Interviewer: The target is the RNA polymerase subunit sigma-70 from Microbacteriaceae, or possibly one domain of it. What is the site like?

Designer: It is mostly helical, with hydrophobic side chains beside a run of lysines and arginines.

Interviewer: The target's sequence is: MDESPSDAALWLEAVSGTESSFGVVYDRYRRHIFRKAYARVRNVHDAEDVVAMVFLEAWRKRSEVRFVDGSLRPWLLVVTVNVTLNRERTDRRYRRLLSKLPAGEHVPDASTAVHDMIEHQESAADIQVAMAKLSAAEQRIVELCLVEELPLAAAAAALDIPVGTVKSRLHRARKRLRVELGTTLTAREVPS

The starting design, a 64-residue minibinder, is: MKTEREELIEEQEELVKAIAKAHPDPSSKLLVEIMTRVFKVYIHDEDYDEAREVLEELREVLNR

The predicted pose of the binder on its target:
Amino acid sequence: MDESPSDAALWLEAVSGTESSFGVVYDRYRRHIFRKAYARVRNVHDAEDVVAMVFLEAWRKRSEVRFVDGSLRPWLLVVTVNVTLNRERTDRRYRRLLSKLPAGEHVPDASTAVHDMIEHQESAADIQVAMAKLSAAEQRIVELCLVEELPLAAAAAALDIPVGTVKSRLHRARKRLRVELGTTLTAREVPS
Amino acid sequence: MKTEREELIEEQEELVKAIAKAHPDPSSKLLVEIMTRVFKVYIHDEDYDEAREVLEELREVLNR
């Protein structure tokens, strides 16, 4: 039962100058995007920054949006994954730069919080190791198709690639995850 | 009458139950969860040849 305006209708209104329509889209998706960001960065402030970056990027690319069956969700998920992956890479560069500073320099709390989050991901370490073996393109397919459970056609449309490419990337990602998870899992004892 | 889609889904559900019984460790549960999600993608896309391949892979998990 859909009593609300579609994402496409809201987005077209927002792009045409009705800024309140963008606020409705923001309210519709901000919690989901926050949960996705927090699952990766494990820091409230960093996750809030990711949410802000996602919507800023979405607005910047507003004329390039790709709706799937009237939904903005698949495209926003693509934006979210890309922002999150780029932020992790940028954070590593930031940490590397900090290591070159003389002793006694002031260190921002944000970089310390990200470091602590990385260290506290032990319960998901096997998944993170397996995901790290996938290409960025394959990681996007896993997130869209397996985590978010989008149909193959929806993921293809959101990424603007052929469905055959999505299928081949999913096939490779599936085989890789089975190997990485199977190898890691069989090498460990599991407590009862 | 059951369709091919329905028969594949029932087989997948039975394999998952059998694996949960035979391999109750968290590691096997995670692998099965991922394979189940892949299966559902193929079922939705009506790609039944690939869905059957996933079932064969689940059988391999059951029998290890």

How do they meet?

Designer: The binder's second helix lies against the target's Ile127, Leu146, Leu152 and Leu170, while acidic residues on its third face Arg174, Lys175 and Arg178. Every residue I number above 64 belongs to the target. All the structures are computer models, and the effects on binding are predicted from them rather than measured.

Interviewer: Is binding enhanced by the R37I swap?

Designer: No, it is predicted to be diminished. Arg37, in the binder's second helix, rests against the target's Leu146 and hydrogen-bonds to the backbone of Leu146 and Val147. Isoleucine's side chain cannot make those bonds, which may be why the mutant finds no reliable placement.

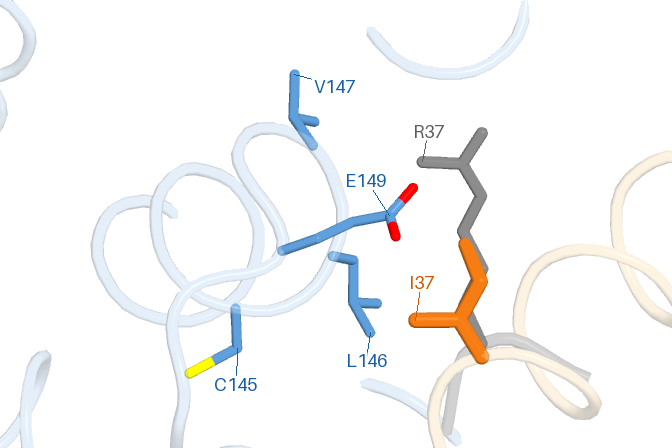
R37I near the target's Leu146 and Val147, with the old side chain gray, the new one orange and target residues blue. Here and below, any dashes link polar atoms that lie close in one sampled model; a bond that most other predictions lack is treated as absent in the text.

Interviewer: Does I34M+E57D bind more tightly than the parent sequence?

Designer: No, predicted binding is essentially unchanged, so the parent stays. In the second helix, Ile34 only grazes the target, whereas Met34 reaches Ile127, Leu146 and Leu181. In the third, Asp57 keeps the glutamate's salt bridges to Arg174 and Arg178 but loses Lys175. The added hydrophobic contact brings no net gain.

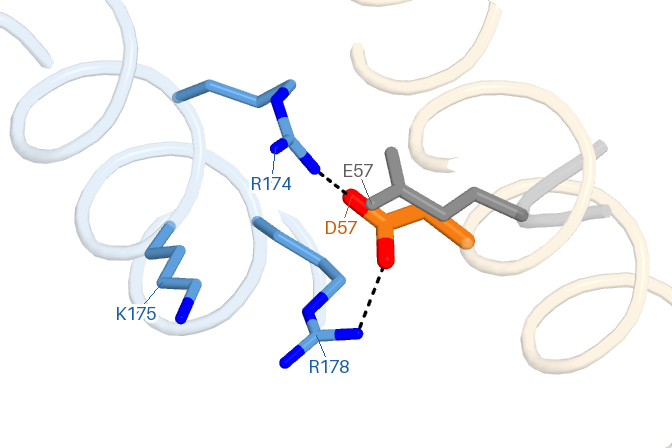
E57D beside the target's Arg174, Lys175 and Arg178.

Interviewer: What is your verdict on S27W: a help, a hindrance or neither?

Designer: A predicted hindrance. Ser27, early in the second helix, touches the target's Leu185. With tryptophan there, the model cannot settle on a complex, perhaps because the rigid ring is hard to accommodate.

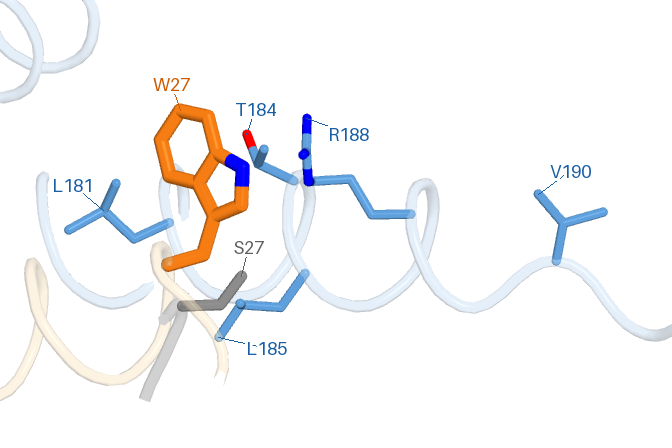
S27W near the target's Leu181, Thr184 and Leu185.

Interviewer: If R37T were built, would it beat the parent sequence?

Designer: Probably not; it is expected to fall short. Threonine is polar, but presumably too short to reach the backbone of Leu146 and Val147 as arginine does. No dependable binding arrangement emerges.

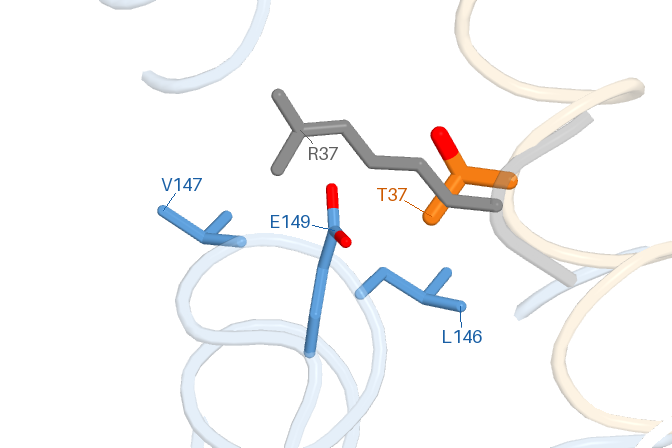
R37T with the target's Leu146, Val147 and Glu149.

Interviewer: Does Y42M+V54D enhance binding?

Designer: No, the prediction is diminished binding, with the docking left uncertain. In the parent, Tyr42 of the second helix lies against the target's Leu170, and Val54 of the third against Arg174. The mutant gives up an aromatic ring and puts a charge in a hydrophobic position, and either could be responsible.

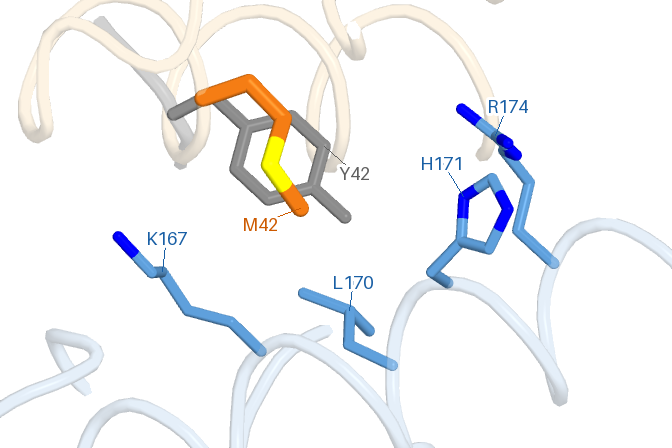
Y42M among the target's Lys167, Leu170, His171 and Arg174.

Interviewer: Does E57D alone bind more tightly than the parent?

Designer: Yes, it is predicted to, and it becomes the parent sequence. Aspartate keeps the salt bridges to Arg174, Lys175 and Arg178. The binder's Ile34 now meets Leu177 and its Met35 meets Arg174, although Glu53 loses Lys175. The shorter acid may let the helices settle closer. It also suggests that I34M cancelled this benefit earlier.

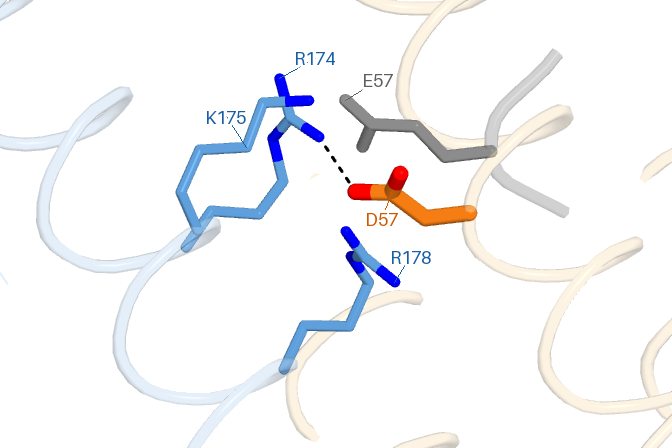
E57D facing the target's Arg174, Lys175 and Arg178.

Interviewer: Is S27R a help, a hindrance or neither?

Designer: A help in the models, so it joins E57D in the parent. Position 27 trades its contact with Leu185 for a salt bridge to the target's Asp126, while Asp57 lets go of Lys175. Unlike tryptophan, arginine is flexible and charged, which plausibly lets it reach a polar partner at the site's edge.

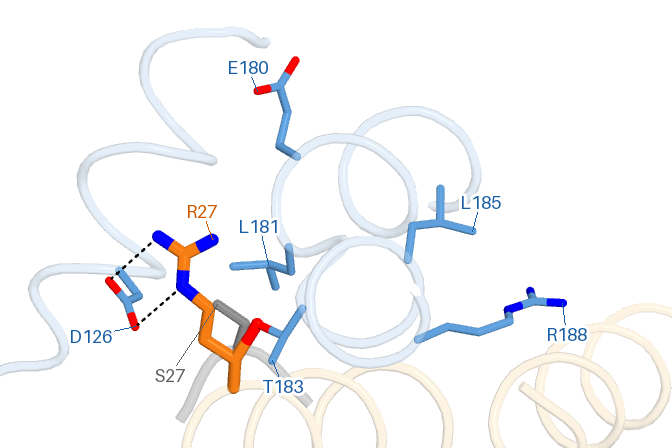
S27R near the target's Asp126, Glu180 and Leu185.

Interviewer: Would V38T+E60D outdo that new parent?

Designer: Probably not; it is predicted to fall far short. Val38, midway along the second helix, touches Leu146 and Arg174, but threonine keeps only Arg174, which the binder's Met35 loses. In the third helix, Asp60 retains the salt bridge to Arg178 without the glutamate's packing. I suspect a hydroxyl suits the surface of Leu146 poorly, but the swaps are not separated.

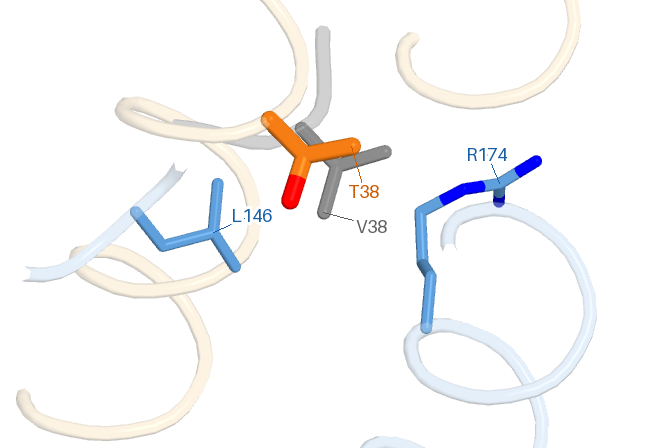
V38T between the target's Leu146 and Arg174.

Interviewer: Is binding enhanced by R27Y?

Designer: No, computed binding is greatly diminished. Tyrosine lies against the target's Thr184, Leu185 and Arg188 and hydrogen-bonds to Arg188, and the binder's Arg64 pairs with Glu189. But the salt bridge to Asp126 is gone. Those new contacts apparently cannot replace arginine's, and a second aromatic has now fared badly here.

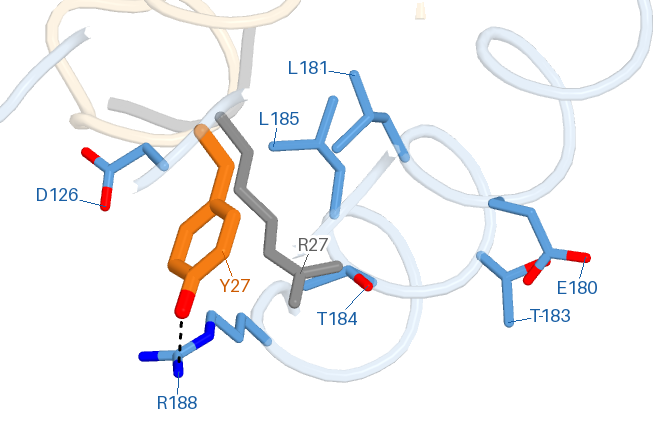
R27Y with the target's Asp126, Thr184, Leu185 and Arg188.

Interviewer: Does the V41I mutant bind more tightly than the parent?

Designer: No; modelled binding is weaker. In the second helix, isoleucine adds Cys145 and Leu170 to valine's contact with Leu152. However, the binder's His44 comes away from Pro151, and its Asp45 from Leu152. The extra methyl group may prop that end of the helix off the target.

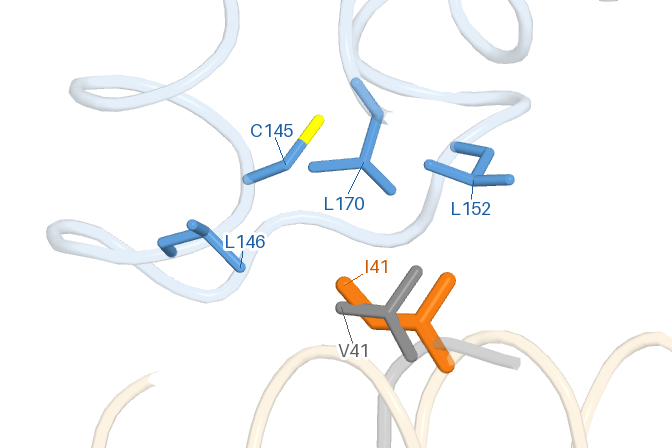
V41I among the target's Cys145, Leu152 and Leu170.

Interviewer: And your verdict on R37F+D57E?

Designer: A large predicted hindrance, with no trustworthy complex. The parent's Arg37 hydrogen-bonds to the Leu146 backbone and now also pairs with Glu149, and phenylalanine can do neither. D57E meanwhile undoes an earlier gain, so both swaps may contribute.

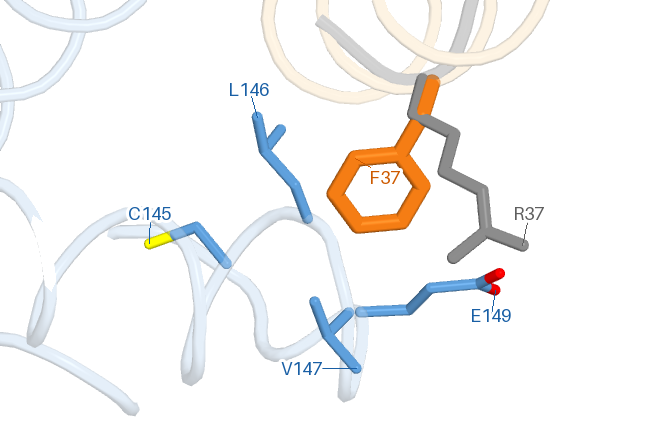
R37F, laid onto the earlier design's pose, near the target's Leu146, Val147 and Glu149.

Interviewer: Assuming R37L+V54A were built, would it beat the parent?

Designer: Probably not; it is expected to trail badly, and its position on the target is unresolved. Leucine lacks Arg37's charge and hydrogen bonding, while alanine offers Arg174 less surface than Val54 does. I cannot divide the blame, but every mutant lacking Arg37 has lost a well-defined fit.

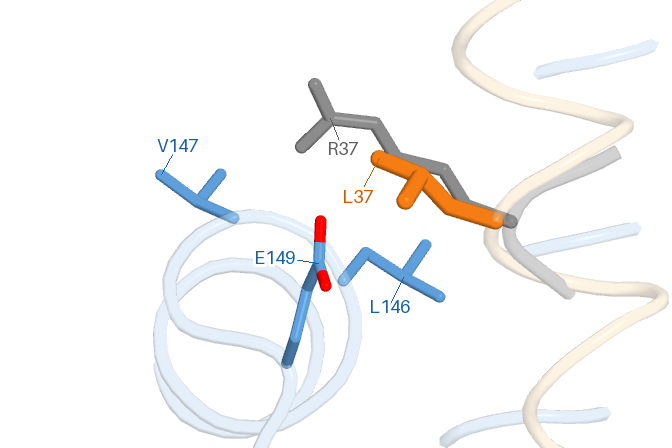
R37L beside the target's Leu146, Val147 and Glu149.

Interviewer: Does I34F enhance binding?

Designer: No, it is predicted to diminish it sharply. Ile34 lightly brushes Ile127, Leu146, Leu177 and Leu181, and phenylalanine makes firmer contact with Leu146 and Leu177. Those contacts do not explain the drop. As with methionine, though, reaching further into this patch brings no advantage.

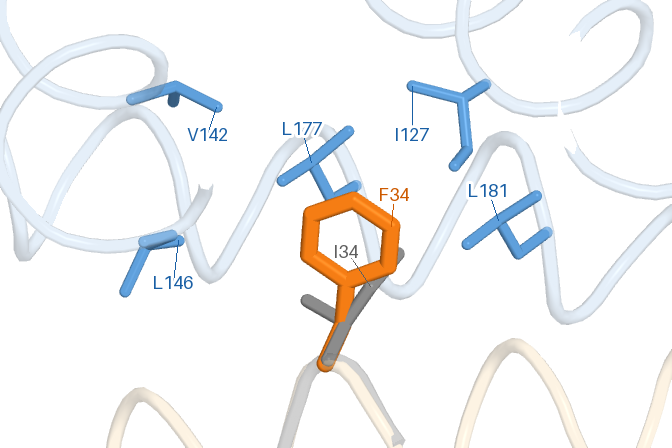
I34F facing the target's Ile127, Leu146, Leu177 and Leu181.

Interviewer: Is D25A+D57Y a tighter binder than the parent?

Designer: No; predicted binding is weaker. Asp25, in a binder loop, has no lasting target contact, and alanine only skims Glu189. Tyr57 still leans on Arg178 but forfeits the salt bridges to it and Arg174. The binder's Tyr42 and Glu53 pick up contacts with these arginines, while Leu31, Val54 and Glu60 lose some. Removing the acid at 57 seems the likelier cause.

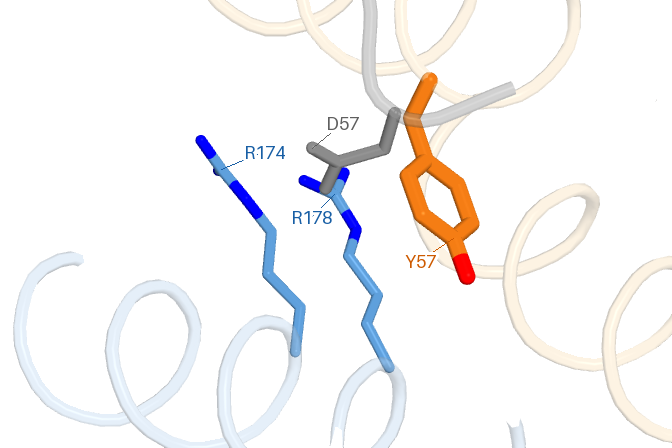
D57Y beside the target's Arg174 and Arg178.

Interviewer: Does E50M+E60D help, hinder or do neither?

Designer: It helps, by prediction, and both swaps enter the parent sequence. Glu50, in the third helix, hydrogen-bonds to His171 and pairs with Arg174; methionine instead nestles against His171. Asp60 keeps the bridge to Arg178. With other acids already serving Arg174, a nonpolar contact may be worth more at 50, though neither swap is isolated. E60D is evidently tolerable here, which casts more suspicion on V38T earlier.

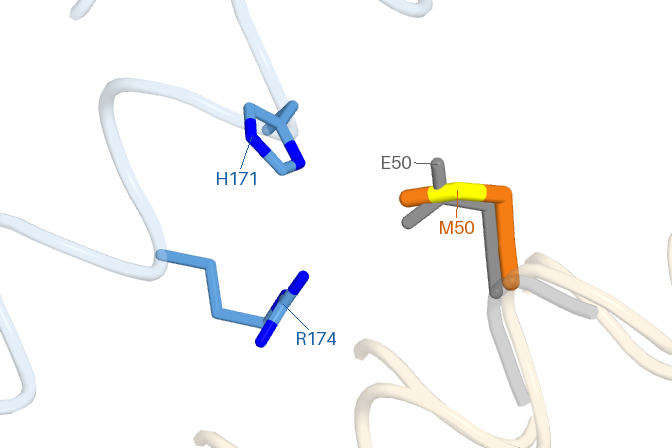
E50M near the target's His171 and Arg174.

Interviewer: Would L30F+M35Y come out ahead of this parent?

Designer: Probably not; it is computed to be far behind. In the second helix, Phe30 keeps leucine's contacts with Ile127 and Leu181 but loses Asp126, and Tyr35 touches Arg174 and Arg178 as methionine does. The binder's Ile34 and Arg37 even gain contact with Leu146 and Glu149, respectively. So little is lost that the cause is unclear, although rigid rings may fit less comfortably.

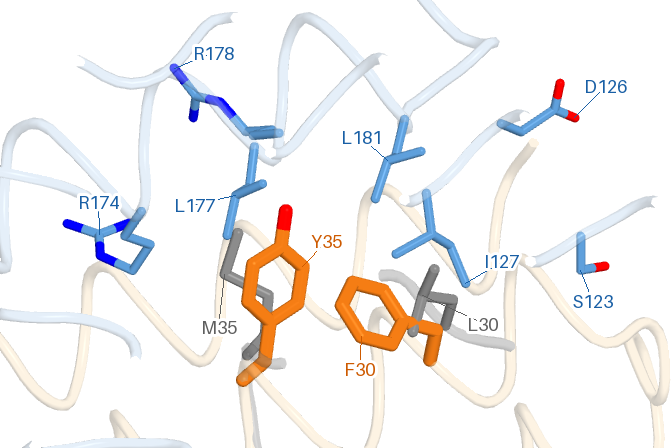
L30F+M35Y with the target's Asp126, Ile127, Arg174, Arg178 and Leu181.

Interviewer: Is binding enhanced by D45N+D60T?

Designer: No, it is diminished in the models. At the end of the second helix, Asn45 still touches Leu152 but loses aspartate's salt bridge to Lys167. Thr60 gives up the bridge to Arg178 and hardly reaches it. Each swap removes a charge complementary to the target, so either could account for the decline.

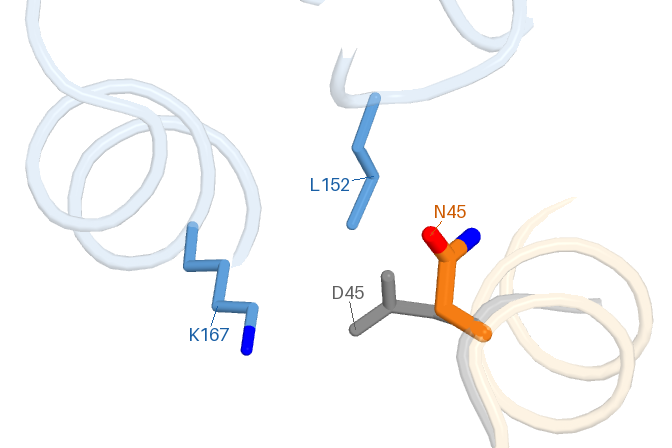
D45N next to the target's Leu152 and Lys167.

Interviewer: Does V54E+D60A bind more tightly than the parent?

Designer: No; it is predicted to bind much more weakly. Glu54 replaces valine's packing against Arg174 with a salt bridge, but Ala60 loses Arg178. The binder's Met35 and Met50 also come away from Arg174 and His171, and Arg27 loses the hydrogen bond it makes to the Glu180 backbone in this parent. Another acid near Arg174 apparently cannot offset those losses.

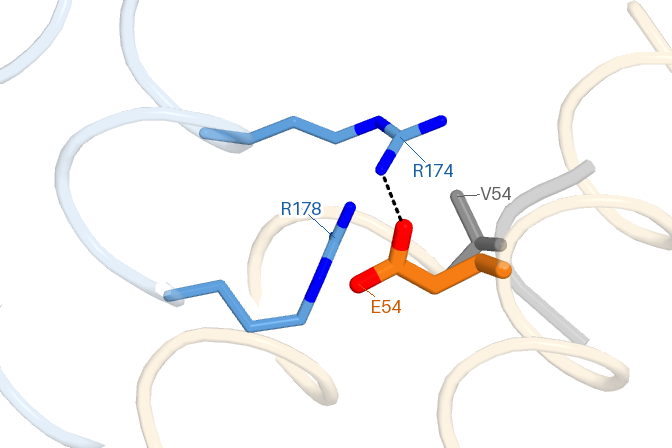
V54E with the target's Arg174 and Arg178.

Interviewer: Which design is best overall?

Designer: The one carrying S27R+E50M+E57D+E60D, which has a confidently modelled interface and is predicted to bind far better than the start.

Its sequence is: MKTEREELIEEQEELVKAIAKAHPDPRSKLLVEIMTRVFKVYIHDEDYDMAREVLEDLRDVLNR

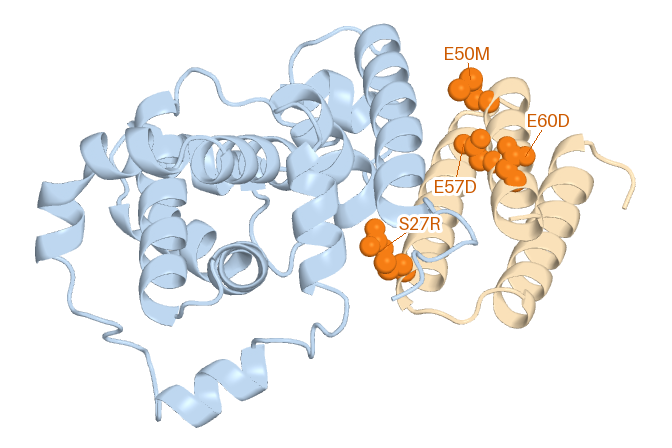
The whole final complex, with the target pale blue, the binder pale orange and side chains that differ from the start as orange spheres.

Interviewer: So what does this target want from a binder?

Designer: The predictions favor a second helix with moderately sized hydrophobic side chains: Leu30 and Leu31 at the target's Leu181, Met35 along Arg174 and Arg178, Val38 at Leu146 and Val41 at Leu152, together with Tyr42 against Leu170. They favor arginine at 37, reaching the Leu146 backbone and Glu149, and at 27, within reach of Asp126 or the Glu180 backbone.

For the target's basic residues, they favor acids: Asp45 and Asp47 for Lys167, Glu53 for Arg174, Asp57 for Arg174 and Arg178, and Asp60 for Arg178. The shorter acid is preferred at 57, and the best design is nonpolar at 50 and 54.

They argue against replacing Arg37, putting aromatics at 27 or 34, or enlarging Val41. On the less certain evidence of paired swaps, they also discourage rings at 30 and 35, a polar residue at 38, an acid at 54, and removing the charge at 45, 57 or 60.